# Nanobody design against a bacterial DUF2442 domain-containing protein

This site on a bacterial DUF2442 domain-containing protein asks for two kinds of chemistry at once. Aspartates on its strands need polar partners if they are to give up water, while a nearby tryptophan and a largely hydrophobic loop offer nonpolar surface to cover.

Target sequence: MPGIVTLAAEVTNVSMHCFWLLLGDEELAVPFAAFPWFKSATIEQLSNVERPSENHLYWPQLDMDLSIESIRKPENFPLISRAVDG

Starting nanobody: QVQLQESGGGLVQPGGSLRLSCAASGFTFSNRVMYWVRQAPEKGLEWVSTINGEGDITYYKDSVKGRFTVSRDNAKNTLYLQMNSLKPEDAAQYYCAKGLFNYGDDPYDIDLIYYRGQGTQVTVSS

Predicted structure:
């Protein structure tokens, strides 16, 4: 019986330079240099992530909406600020 | 609830200046790409300018480059558009707007404008 597809998203690791998302079978690194708003987030804020649709992540406690494609290929998103010193 | 309130419009002579403001509330302003768009009578909505959440990346419609400056004050939740050397073709209702994603795909994609204010009227007459 076709059922409701549940979109999985989970924060699995945090380091000094990035955190990791598990999106079903795929793992993606989210570097703080490209996404600096996460750098000072608490564990509760960061780990509380939702996936409303296949390309959409939402952090309700941070009020942050990201496309998953912007994480995969941030070089294609010209509005992402890049810190060159960190 | 997302609220955007534009102000600062008015009547100016050609070559004059105006500074538009947009007060934002109901969302986290400091991490969101913001837009200025405008609509002249009997015309569609036209993209004017885009600024990222940090305020360090800006884009402008070619016809306003060098005359308009977008900026933001994240501590005051306010977006600005400084308009210099105004021309009759700049006359329009001006809106600030936000899209769905904090880092949008395309700085000038007005199809992603989900929220805008009531606008503020800019009139340029000789």

All structures and outcomes here are a prediction model's expectations, not measurements, and real binding may differ. Residues are numbered sequentially along each chain, not by an antibody scheme.

At the start, the nanobody's first binding loop, CDR1, meets target D63 and D65. CDR2 lies against target W37 and L79, and CDR3 reaches from target H56 to the F77–I80 loop. Each round mutates the current lead, initially the starting nanobody.

1. E54->F replaces a CDR2 glutamate resting on target W37. Predicted affinity is about unchanged, and the mutation is not kept. The phenylalanine lies against target P36 and S81 instead, and binder Y103 gains target L79, so the ring may simply trade one contact for others of similar worth.

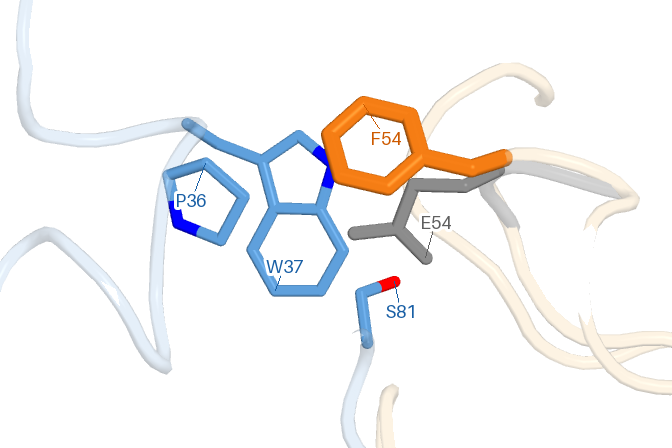
E54->F beside target P36, W37 and S81, with the old side chain gray, the new one orange and target residues blue. Here and below, any dashes link polar atoms that lie close in one sampled model; the text counts only contacts that most of the models share.

2. S30->T, F101->Q and P107->Q come together. In CDR1, S30 grazes target W37; in CDR3, F101 covers target H56 and D65–S67, and P107 meets target P78 and L79. The variant comes out far behind in the prediction. The model cannot place it reliably, so its contacts are unknown. Making two nonpolar contact residues polar is a plausible cause, though no mutation is isolated.

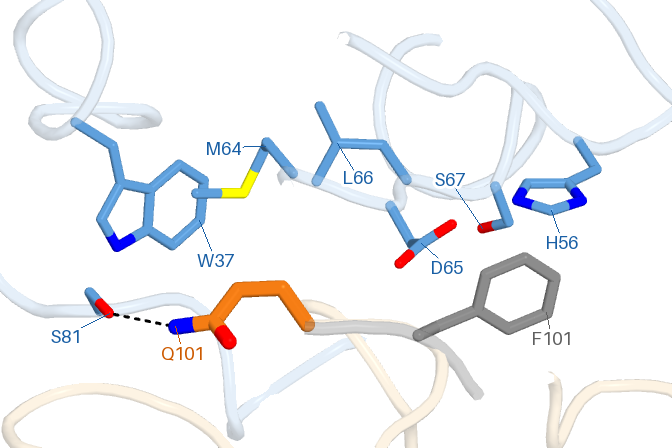
F101->Q with target residues including H56, D65, L66 and S67.

3. V33->I enlarges a CDR1 side chain touching target L79. Predicted affinity falls, and valine stays. Isoleucine still meets L79, but binder N31 loses target M64 and binder D105 loses target F77. With these neighbours, the extra carbon may be accommodated at the expense of other contacts.

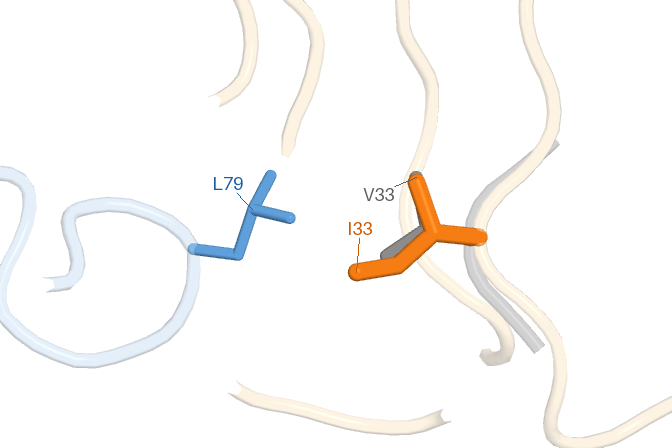
V33->I beside target L79.

4. G104->V adds a side chain where CDR3 skims target F77 and L79. By the model, the variant is far less likely to bind. No dependable bound arrangement emerges. Valine may find no room here, or may resist a backbone shape that glycine adopts easily.

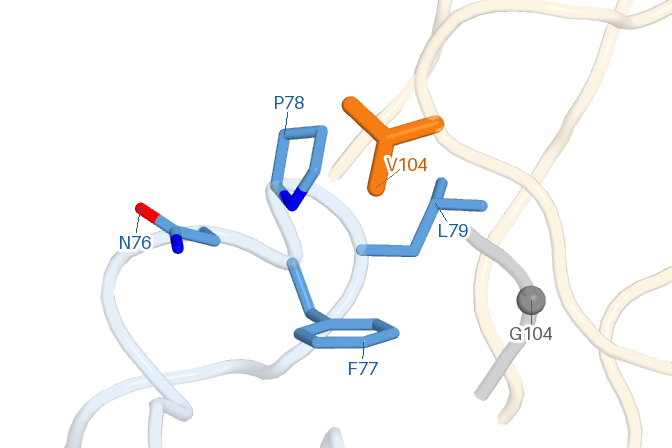
G104->V laid onto the earlier design's pose, with target N76, F77, P78 and L79.

5. R32->K, E54->F and F101->Y alter all three loops. Binder R32 forms salt bridges with target D63 and D65, E54 touches target W37, and F101 spans target H56 and D65–S67. The combination comes out ahead in the prediction and becomes the current lead. Lysine keeps the salt bridge and backbone hydrogen bond to target D63, tyrosine rests on target D65, and phenylalanine covers target P36, W37 and R82. Binder N31 also gains a bond to the target D63 backbone, and binder N102 exchanges target M64 for I80. Broader aromatic packing may help, but E54->F alone was neutral, so the credit belongs to the set.

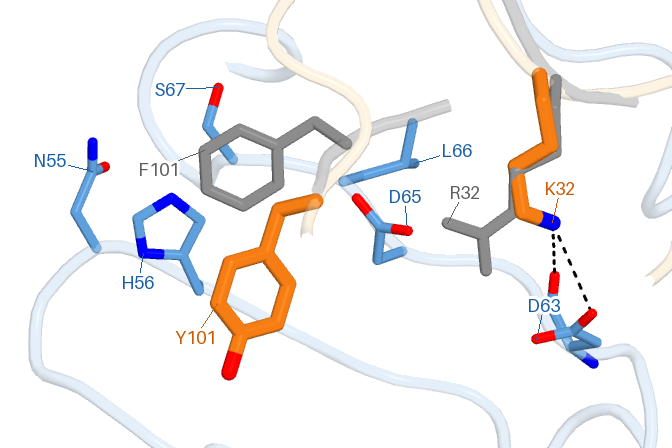
F101->Y and R32->K with target residues including H56, D63 and D65.

6. T28->R changes a CDR1 threonine that hydrogen-bonds to target D63 through both backbone and side chain. Predicted affinity falls sharply. Arginine keeps the backbone bond and reaches the backbone of target L62, but the nanobody shifts, and binder F54 and D56 both lose target R82. Fitting the long side chain probably pulls CDR2 out of position.

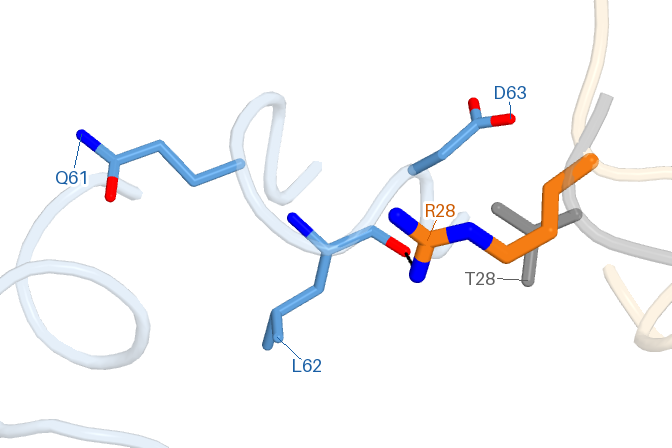
T28->R near target Q61, L62 and D63.

7. T28->E puts an acid in place of the same threonine on target D63. The prediction hardly moves, and threonine is retained. Glutamate loses the side-chain hydrogen bond but preserves the backbone bond and packing, which suggests that the hydroxyl is dispensable.

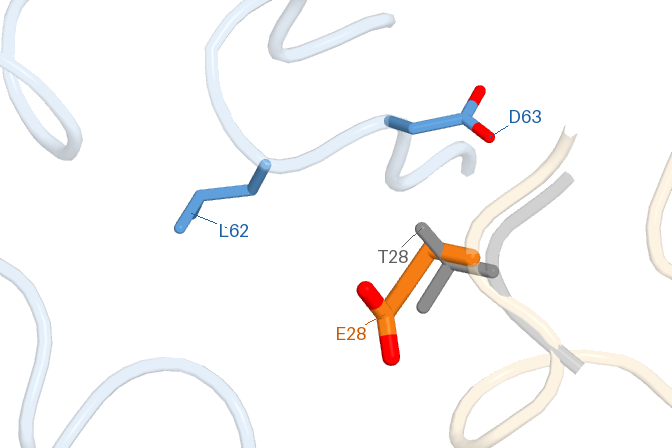
T28->E near target L62 and D63.

8. G53->P replaces a CDR2 glycine that only brushes target L79. Predicted affinity rises, and proline joins the current lead. Its ring settles against target W37. Proline packs well on aromatic faces and restricts the backbone, so both added contact and a stiffer loop may contribute.

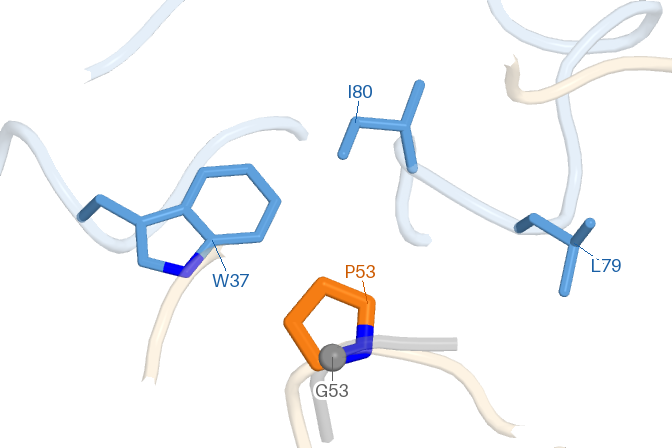
G53->P with target W37, L79 and I80.

9. Y101->F removes the hydroxyl from a CDR3 ring that now rests on target H56. The two designs are about level in the prediction, so tyrosine stays. Phenylalanine makes the same contact, implying that the hydroxyl adds little.

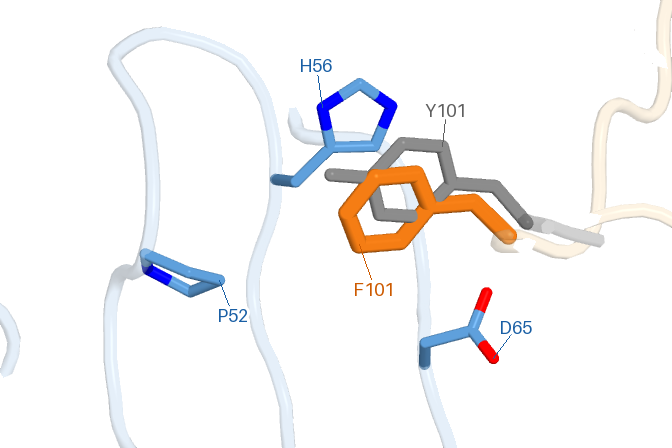
Y101->F with target P52, H56 and D65.

10. D56->E lengthens the CDR2 acid paired with target R82. Modelled affinity holds steady, and aspartate remains. The salt bridge survives, presumably because the flexible arginine can accommodate either length.

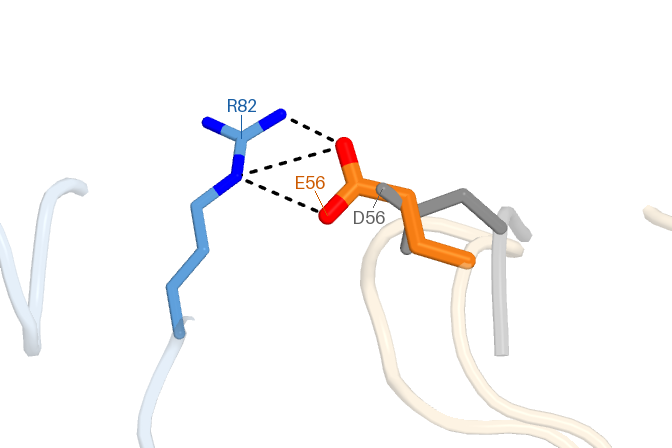
D56->E beside target R82.

11. K32->H, N52->D and Y101->F change the residues that contact target D63, L79 and H56, respectively. This variant is much less likely to bind, by the model. Histidine finds no stable partner and aspartate scarcely reaches L79, although phenylalanine spreads over target H56 and D65–S67. The nanobody shifts, and its F54 and D56 lose target R82. Since Y101->F alone was neutral, suspicion falls on the lost salt bridge to target D63 or the new charge beside a leucine.

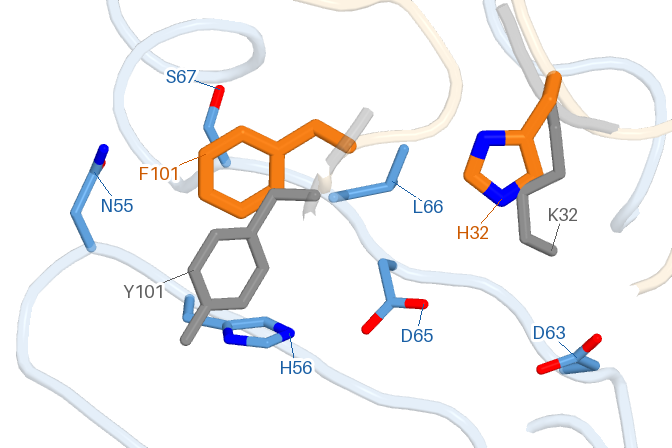
Y101->F and K32->H with target residues including H56, D63 and D65.

12. V33->I is tried on the current lead, where valine still touches target L79. It comes out ahead in the prediction and is carried forward. Isoleucine now reaches both target L79 and I80, without the losses of round 3. The mutations adopted since, including those at binder positions 32 and 53, may have changed how the extra carbon fits. A result in one background need not hold in another.

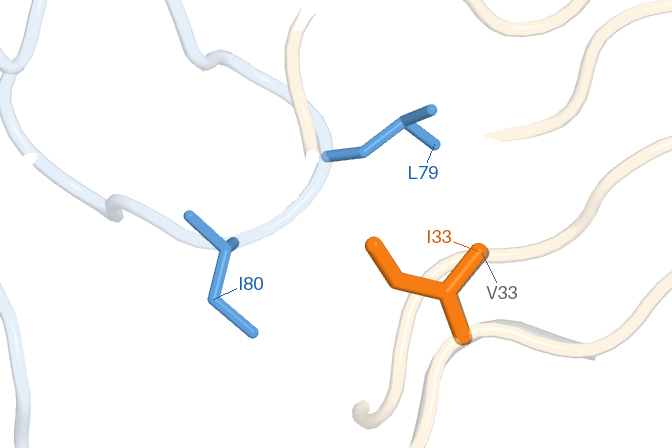
V33->I beside target L79 and I80.

13. P53->Q, Y101->F and D105->Y are combined. Binder P53 lies on target W37, Y101 on target H56 and D65, and D105, in CDR3, on target F77. Predicted affinity drops steeply. Each replacement keeps those partners, but binder N102 and G104 lose their backbone hydrogen bonds to target D65 and L79, respectively. Losing proline's rigidity or adding bulk at 105 may unseat CDR3; this round cannot separate the two.

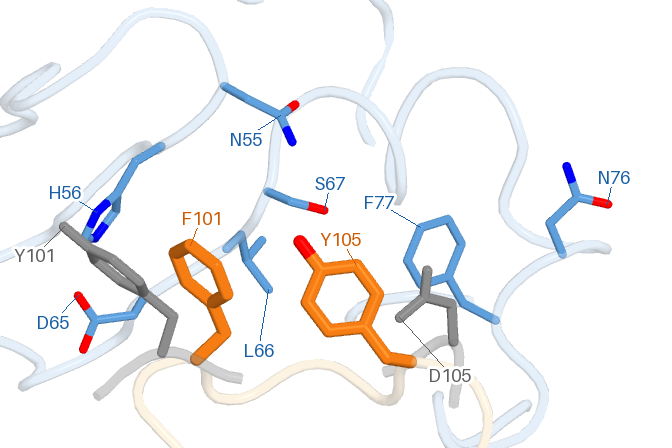
Y101->F and D105->Y with target residues including H56, D65, L66 and F77.

14. T50->M lengthens a CDR2 residue in contact with target L79. The variant falls behind in the prediction. Methionine still touches L79, but binder G104 loses its backbone bond to that leucine and binder D105 leaves target F77. The longer chain probably crowds a spot shared with CDR3.

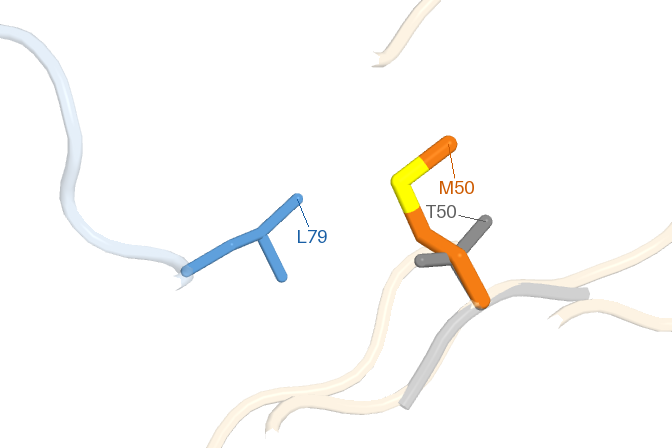
T50->M beside target L79.

15. N31->W, L100->Y and D105->V change CDR1 and CDR3. Binder N31 sits against target W37 and M64 and hydrogen-bonds to the backbone of target L62 and D63; L100 grazes target D65, and D105 touches target F77. By the model, binding becomes far less likely. Tryptophan keeps the packing but not the hydrogen bonds, tyrosine makes no lasting contact, and valine stays on F77. Binder G104 also loses its bond to target L79. The missing hydrogen bonds may explain the drop, though no single mutation can be blamed.

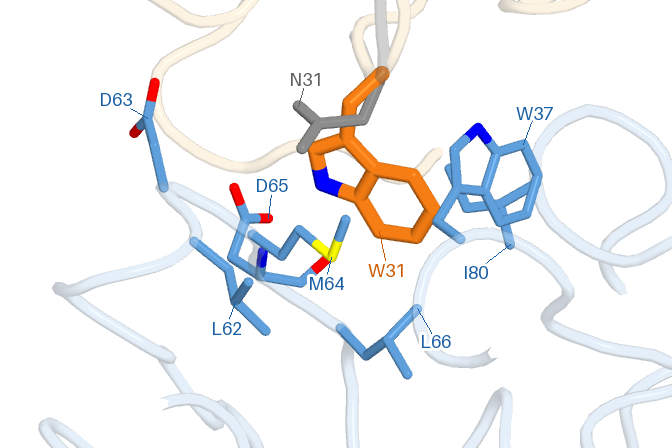
N31->W with target residues including W37, L62, D63 and M64.

16. T28->P, K32->N and D105->Y replace two partners of target D63 and one of target F77. The prediction puts this variant far behind. It yields no trustworthy placement, so any explanation rests on chemistry: proline has no backbone NH to donate, and asparagine cannot form a salt bridge. Both could weaken the hold on D63, and the tyrosine may also contribute.

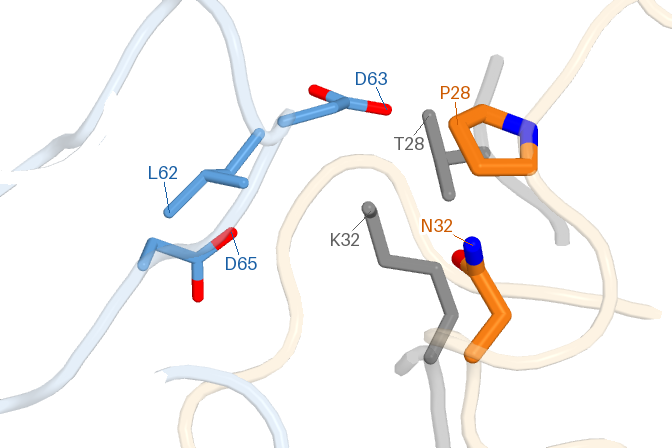
T28->P and K32->N with target L62, D63 and D65.

17. N52->G, Y59->V and Y101->S shrink two CDR2 residues on target L79 and the CDR3 ring on target H56 and D65. There is a large fall in predicted affinity. All three replacements make only glancing contact, and binder G104 loses its bond to target L79. Binder P53 and I57 pick up contacts along target P78–I80, apparently too little to replace the lost packing.

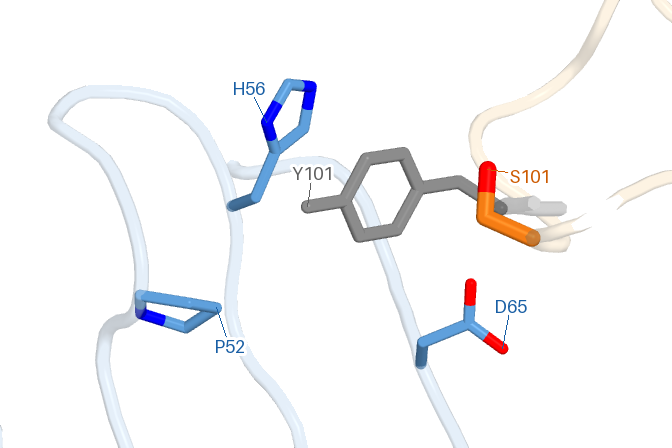
Y101->S with target P52, H56 and D65.

The best design is the lead from round 12, which carries R32->K, V33->I, G53->P, E54->F and F101->Y. It comes out far ahead of the starting nanobody in the prediction, with a confidently modelled interface.

Final sequence: QVQLQESGGGLVQPGGSLRLSCAASGFTFSNKIMYWVRQAPEKGLEWVSTINPFGDITYYKDSVKGRFTVSRDNAKNTLYLQMNSLKPEDAAQYYCAKGLYNYGDDPYDIDLIYYRGQGTQVTVSS

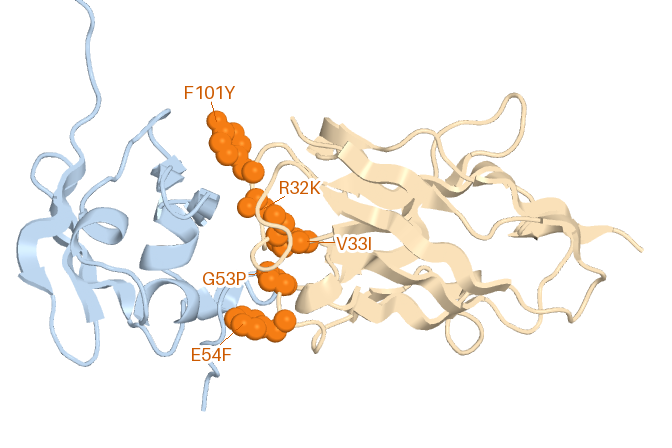
The whole final complex, with the target pale blue, the binder pale orange and side chains that differ from the start as orange spheres.

On the acidic side of the site, the predictions favor compact polar partners for target D63: a backbone hydrogen bond from binder position 28, where threonine or glutamate serves, asparagine at 31 and a positive lysine at 32. Target H56 and D65 suit an aromatic ring at binder 101, either tyrosine or phenylalanine, supported by the backbone bond from binder N102. Around target W37 and R82, the preferred binder arrangement is proline at 53, phenylalanine at 54 and an acid of either length at 56.

Target L79 is the centre of the hydrophobic side, enclosed by binder I33, T50, N52, Y59 and P107, with isoleucine favored at 33 only in the later background. The predictions favor keeping glycine at binder 104, whose backbone bond to L79 disappears in several losing variants. They argue against arginine at 28, methionine at 50 and valine at 104. Less certainly, because the mutations came in groups, they also discourage removing the charge at 32, replacing N31 or D105, and trimming the side chains at 52, 59 and 101.